Interviewer: The target is a helix-turn-helix protein from Sphingomonadaceae, possibly one domain of it: MDDVKVQVLPDGRVARADAAKFLGYQPKTLAEWHRLGKGPQSRMVGGRRFYHIDDLRTFAQGAAA

The starting nanobody, numbered sequentially along its chain, is: QVQLQESGGGLVQAGGSLRLSCAKSGRTLSINVMGWFRQAPGKEREFVAAIMRAEGFANYADSVKGRFTILRDKGMNTAYLQMNSLEPEDTAVYYCAASRGVRDLRRPSAFWGQGTQVTVSS

Backbone model:
Amino acid sequence: MDDVKVQVLPDGRVARADAAKFLGYQPKTLAEWHRLGKGPQSRMVGGRRFYHIDDLRTFAQGAAA
Amino acid sequence: QVQLQESGGGLVQAGGSLRLSCAKSGRTLSINVMGWFRQAPGKEREFVAAIMRAEGFANYADSVKGRFTILRDKGMNTAYLQMNSLEPEDTAVYYCAASRGVRDLRRPSAFWGQGTQVTVSS
Repeated sequence: MDDVKVQVLPDGRVARADAAKFLGYQPKTLAEWHRLGKGPQSRMVGGRRFYHIDDLRTFAQGAAA
Repeated sequence: QVQLQESGGGLVQAGGSLRLSCAKSGRTLSINVMGWFRQAPGKEREFVAAIMRAEGFANYADSVKGRFTILRDKGMNTAYLQMNSLEPEDTAVYYCAASRGVRDLRRPSAFWGQGTQVTVSS
């Protein structure tokens, strides 16, 4: 697979599976980070956990520093 | 296992430009991040730039922002560092690095090249 496709909803929301692809991890890694109080910011919407694309970008930028 | 080979280093006058390349080869794991670090004599290795496989996401150290651009090919097999407006302070050995996830680039699990020398003279 030459490029990674990440589904971003029109309002900027990204489901956990796509957020993991964006960051180069598995969804369970993001779940564990959330349980440990770390990782990218997220919110519950309709009983599902979402990440905003801007928060994923911020997390990626901070991890590189 | 992943192997990285840097090229494109050399001697350039202040104000000049260079483009570094880093070719990835060997057994390819899911590499989602490639980046560049540099180490000047007597200093610790420092972050320069990183690019993610996800479209459009690159990060830069403040000291190079606006002057350096990190690029990659579609398959993440090659990363490039376009260095413009070079200053003597940019003189260093530049190392390519690669990792699976964004948090891993600074960890021992990252893959590293052997480095290429960049020398910027007055």

Designer: Every structure and binding effect here is computed rather than measured.

Interviewer: The first step is F57V/R100L. Binder Phe57 in CDR2 rests on target Phe22 and Arg57, while Arg100 in CDR3 grazes target Gly24. Would the complex be more or less stable?

Designer: Less stable, by prediction, and no reliable pose emerges. Valine may be too short to replace the ring, but the two mutations cannot be separated. The start remains our reference, the design to beat.

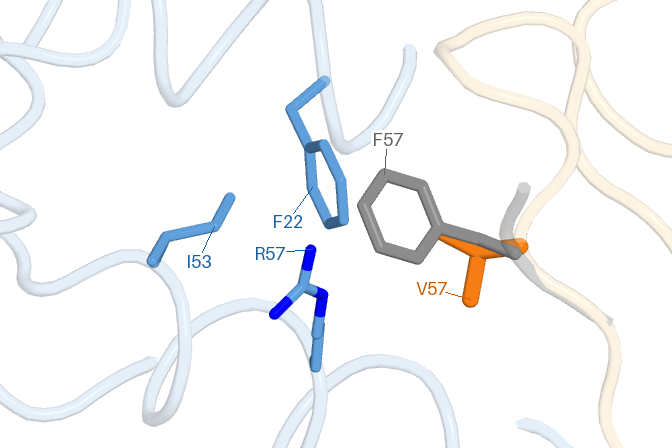
F57V overlaid on the earlier pose, with the old side chain gray, the new one orange, and target Phe22, Ile53 and Arg57 blue. The close-ups each come from a single predicted structure, whose polar contacts are dashed; the discussion ignores those that don't recur across predictions.

Interviewer: Take G101R/D104G in CDR3. Gly101 brushes target Leu23, Gly24 and Tyr25, and Asp104 lies against Tyr25. Does this retain, exceed or fall short of the reference's binding?

Designer: It is predicted to fall short, with its placement uncertain. Adding bulk at one position and flexibility at the other could each unsettle the loop.

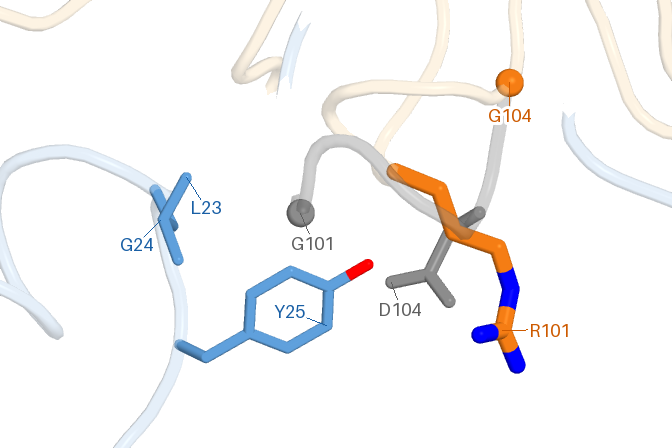
G101R/D104G beside target Leu23, Gly24 and Tyr25.

Interviewer: In CDR3, Val102 contacts target Leu23 and Ala60, and its backbone hydrogen-bonds to Leu23 and Tyr25. What is the net effect of V102N?

Designer: A predicted loss in binding, without a dependable pose. Asparagine's amide is probably costly to bury among nonpolar side chains.

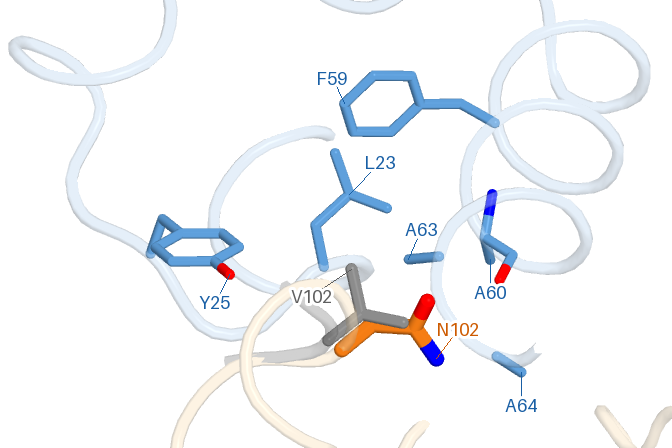
V102N near target Leu23, Tyr25 and Ala60.

Interviewer: Neighboring Arg103 lies against target Tyr25, Phe59 and Ala63, with a backbone hydrogen bond to Tyr25. How stable is the complex with R103T?

Designer: About equally stable in the model. Threonine keeps the backbone bond, adds another to Tyr25, and touches target Trp33, Phe59 and Ala63. The positive charge seems dispensable, but the reference stays.

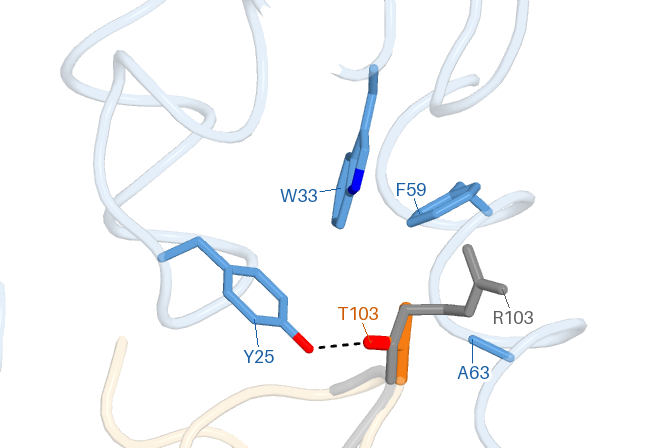
R103T with target Tyr25, Trp33, Phe59 and Ala63.

Interviewer: Glu55 in CDR2 has no lasting contact with the target. How does E55L compare?

Designer: It exceeds the reference's predicted binding and takes its place. Leucine settles against target Val6 and Phe22, likely covering a hydrophobic patch that a charged glutamate cannot use. Binder Phe47, Met52 and Val102 gain contacts too.

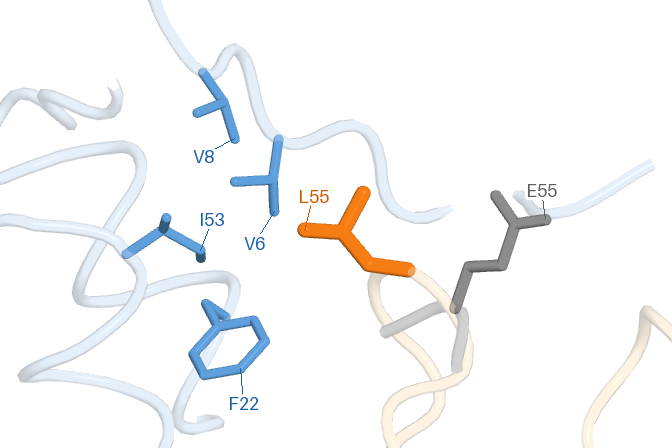
E55L with target Val6, Val8, Phe22 and Ile53.

Interviewer: Binder Asn59 in CDR2 leans on target Gln61, and Gly101 skims target Leu23 through Tyr25. What does N59G/G101M do overall?

Designer: It brings a large predicted loss, and no convincing pose. Glycine gives up the side chain that meets Gln61, and methionine may crowd CDR3. Either could be responsible.

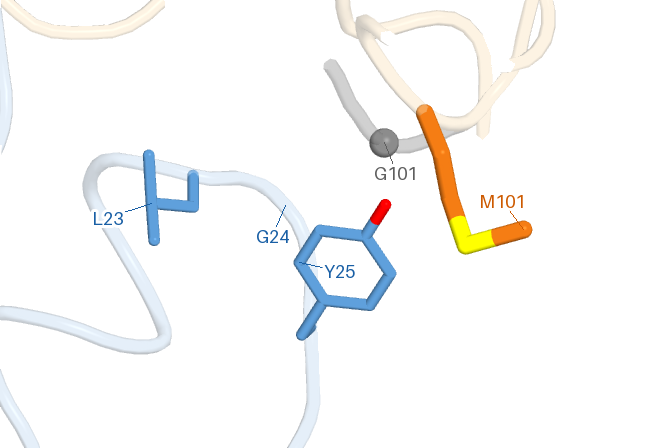
G101M beside target Leu23, Gly24 and Tyr25.

Interviewer: Would N59T, at that same contact with target Gln61, raise or lower stability?

Designer: Predicted stability rises, so this becomes the reference. Threonine still meets Gln61, while binder Val102 loses touch with target Phe59, so the contacts don't explain the gain. Threonine's preference for beta strands might contribute.

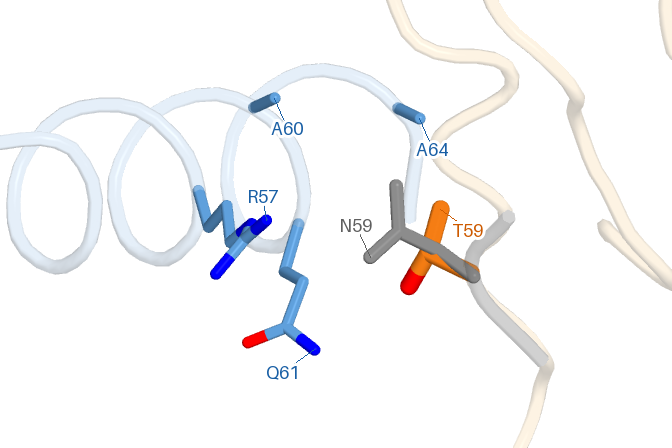
N59T near target Arg57, Ala60, Gln61 and Ala64.

Interviewer: Binder Asp104 rests on target Tyr25. Does D104A match the reference?

Designer: It retains the predicted binding, and the reference is unchanged. Alanine hardly reaches Tyr25, and binder Arg106 stops packing against target Ala64, which suggests that neither contact contributes much here.

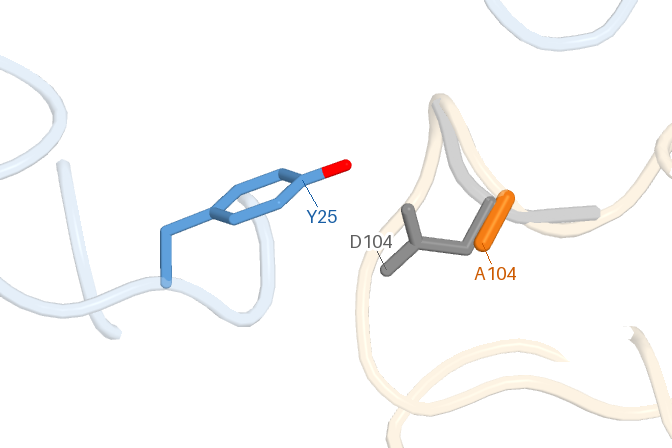
D104A beside target Tyr25.

Interviewer: Binder Leu55 covers target Val6 and Phe22. What is the net effect of L55F?

Designer: A computed loss, although phenylalanine keeps both contacts and adds target Val8. The rigid ring may fit less comfortably: touching more residues need not mean packing better.

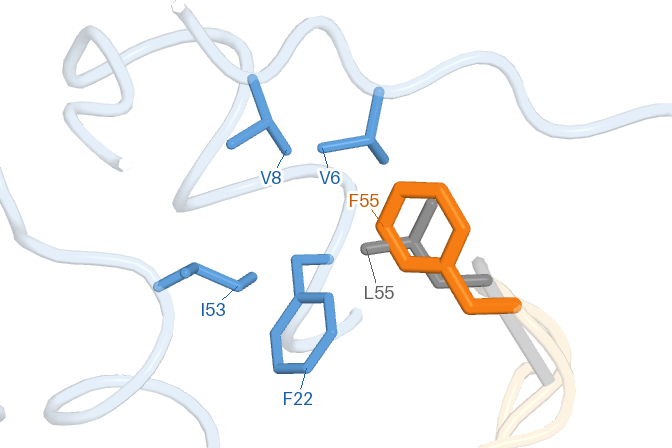
L55F with target Val6, Val8, Phe22 and Ile53.

Interviewer: Consider L55P/F57M. Leu55 lies on target Val6 and Phe22, and binder Phe57 now spans target Phe22, Arg57, Ala60 and Gln61. More stable or less?

Designer: Much less stable, as modelled, with no trustworthy pose. Proline could distort CDR2 and methionine lacks the ring's flat face, though their shares are unknown.

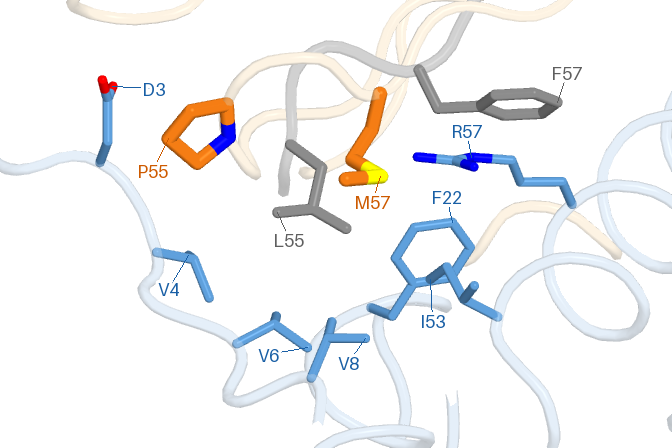
L55P/F57M near target Val6, Phe22 and Arg57.

Interviewer: Binder Arg100 just brushes target Leu23 and Gly24. Where does R100H stand against the reference?

Designer: Level in predicted binding, so it is not adopted. Histidine only grazes Gly24, consistent with a peripheral position. Binder Arg53 also loses its hydrogen bond to the backbone of target Asp2, at no evident cost.

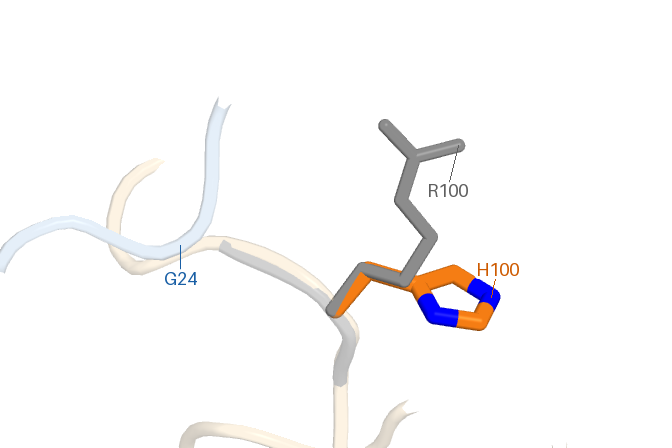
R100H beside target Gly24.

Interviewer: L55F/G101Y alters the leucine on target Val6 and Phe22 and the glycine alongside target Leu23 through Tyr25. Net gain or loss?

Designer: A large predicted loss, with the pose unresolved. L55F alone costs less, so tyrosine probably adds to the damage, perhaps for lack of room.

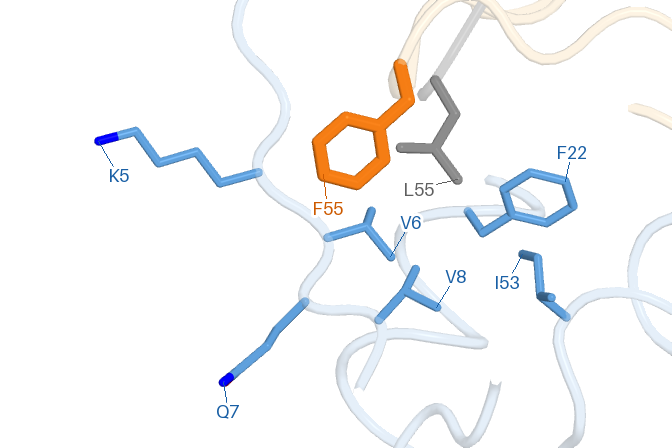
L55F near target Val6, Val8 and Phe22.

Interviewer: Binder Val102 sits among target Leu23, Ala60 and Ala63, with backbone bonds to Leu23 and Tyr25. What would V102Y do to stability?

Designer: The prediction is a far less stable complex that cannot be placed with confidence. Tyrosine is probably too large. Together with asparagine, it suggests this site wants something both compact and nonpolar.

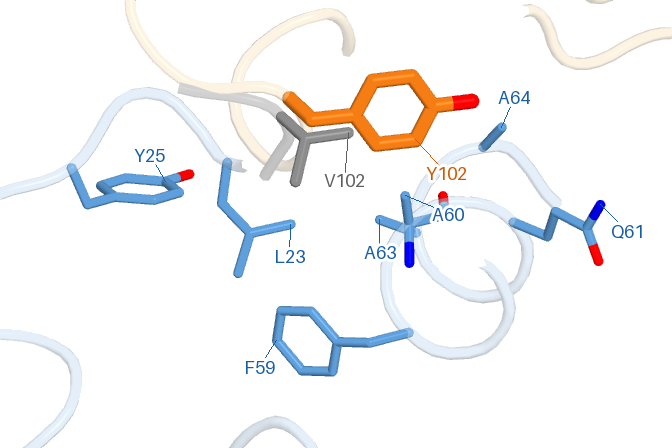
V102Y among target Leu23, Tyr25, Ala60 and Ala63.

Interviewer: Take L29S/M52L. Leu29 in CDR1 makes no consistent target contact, while Met52 in CDR2 touches target Phe22, Leu23 and Ala60. How does the variant compare?

Designer: It exceeds the reference in predicted binding, and both mutations carry forward. Ser29 stays clear of the target and Leu52 keeps only Phe22. However, binder Val102 regains target Phe59, and Asp104 hydrogen-bonds to target Tyr25. CDR3 may sit better, but neither mutation can claim the credit alone.

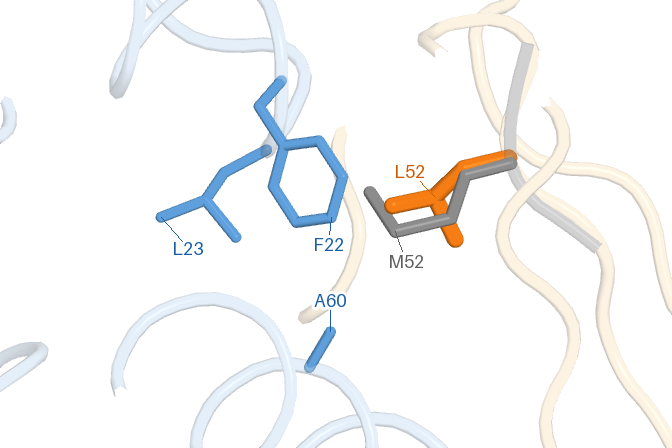
M52L with target Phe22, Leu23 and Ala60.

Interviewer: Binder Phe57 bridges target Phe22, Arg57, Ala60 and Gln61. What is the net effect of F57L?

Designer: A large loss in computed binding. Leucine holds Phe22 and Arg57 but misses Ala60 and Gln61. Binder Leu55 also slips off target Val6, and Arg106 off target Ala64. The broad ring apparently helps seat the whole interface.

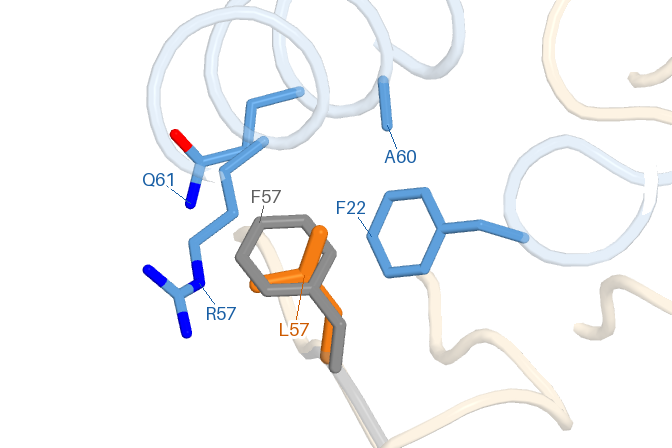
F57L with target Phe22, Arg57, Ala60 and Gln61.

Interviewer: Binder Leu52 touches only target Phe22. Is the complex more or less stable with L52G?

Designer: Less stable, the model says. Glycine makes no lasting contact, and binder Leu55 leaves target Val6 and Phe22. Binder Arg53 and Leu55 form backbone bonds with target Val4, but these seem not to repay the lost hydrophobic packing.

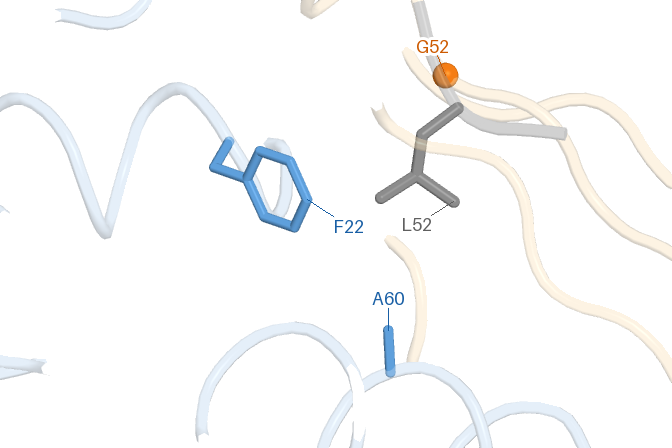
L52G near target Phe22 and Ala60.

Interviewer: Binder Arg53 in CDR2 lies on target Val4, and Asp104 both touches and hydrogen-bonds to target Tyr25. Does R53L/D104A keep pace with the reference?

Designer: It falls far short in the prediction, with no clear pose. The earlier tolerance of D104A casts suspicion on R53L, but Asp104 has since gained its hydrogen bond, so the blame is uncertain.

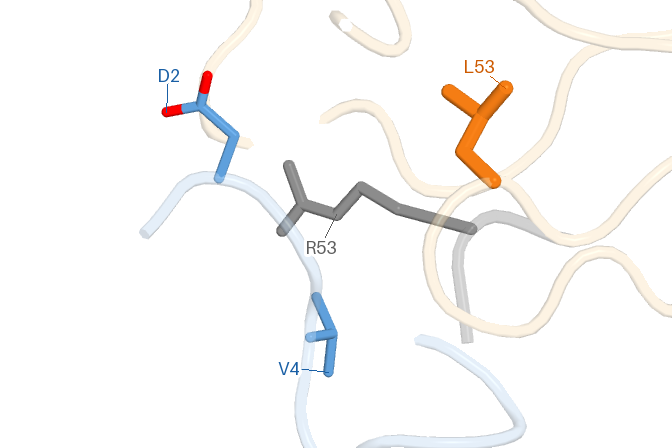
R53L overlaid on the earlier pose, near target Asp2 and Val4.

Interviewer: What does L55M do to binding, where binder Leu55 meets target Val6 and Phe22?

Designer: No net effect is predicted, so leucine stays. Methionine keeps both contacts and adds target Val8, while binder Lys74 loses target Asp3. A flexible chain may adapt to this patch better than phenylalanine's ring.

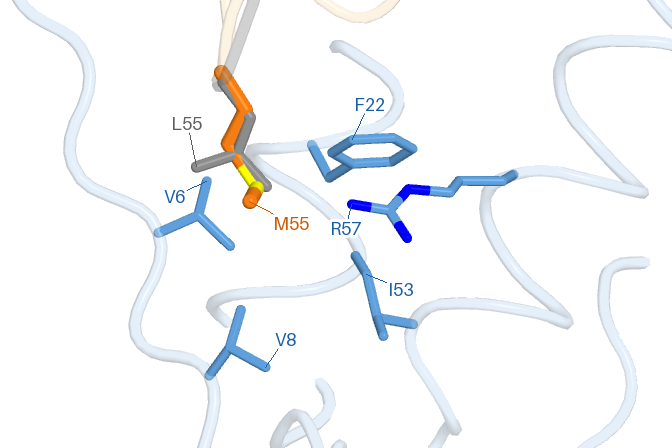
L55M with target Val6, Val8 and Phe22.

Interviewer: Arg106 in CDR3 lies against target Ala64 and Ala65 and hydrogen-bonds to their backbone. How stable is the complex with R106S?

Designer: About as stable, by computation, leaving the reference in place. Serine only skims target Ala63 through Ala65, and binder Val102 trades target Phe59 for Ala64. Bonds to a probably mobile chain end may be worth little.

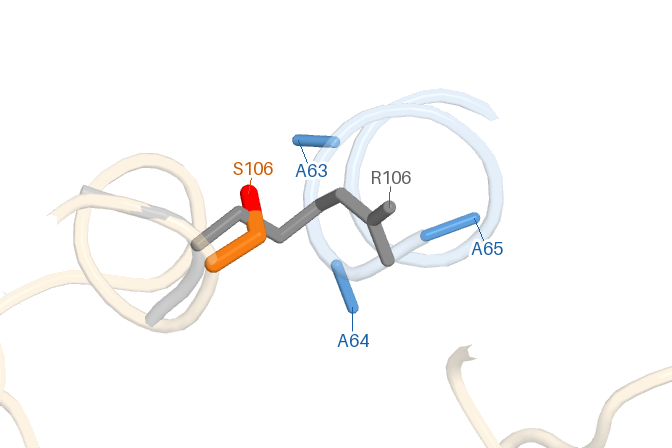
R106S beside target Ala63, Ala64 and Ala65.

Interviewer: Which design comes out best overall?

Designer: The one carrying L29S/M52L/E55L/N59T. It is predicted to bind far better than the start, with moderate confidence in the interface: QVQLQESGGGLVQAGGSLRLSCAKSGRTSSINVMGWFRQAPGKEREFVAAILRALGFATYADSVKGRFTILRDKGMNTAYLQMNSLEPEDTAVYYCAASRGVRDLRRPSAFWGQGTQVTVSS

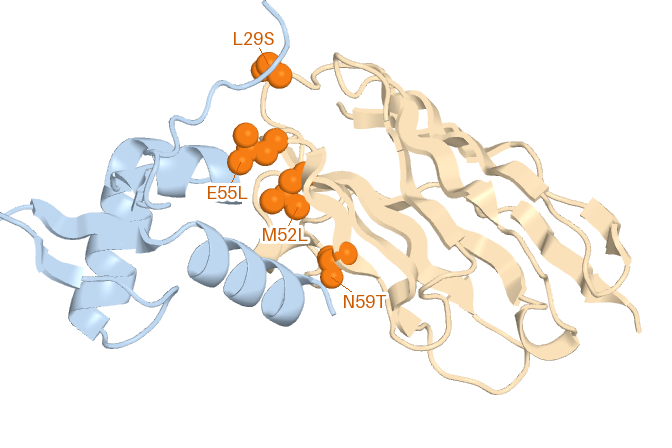
The final complex, with the target pale blue, the binder pale orange, and side chains that differ from the start as orange spheres.

Interviewer: What does this target want from a binder?

Designer: The predictions favor hydrophobic cover around target Phe22, supplied by CDR2: an aromatic ring at binder position 57, leucine or methionine at 55, and a nonpolar side chain such as leucine at 52. Threonine suits binder position 59, against target Gln61. In CDR3 they favor a compact valine at 102, with the loop's backbone bonded to target Leu23 and Tyr25. Binder positions 100, 103, 104 and 106 each tolerate the single mutation tried.

They disfavor shrinking binder Phe57 or Leu52, glutamate or phenylalanine at 55, and a polar or bulky residue at 102. Keeping binder Gly101 and Arg53 also looks prudent, though that evidence comes only from paired mutations.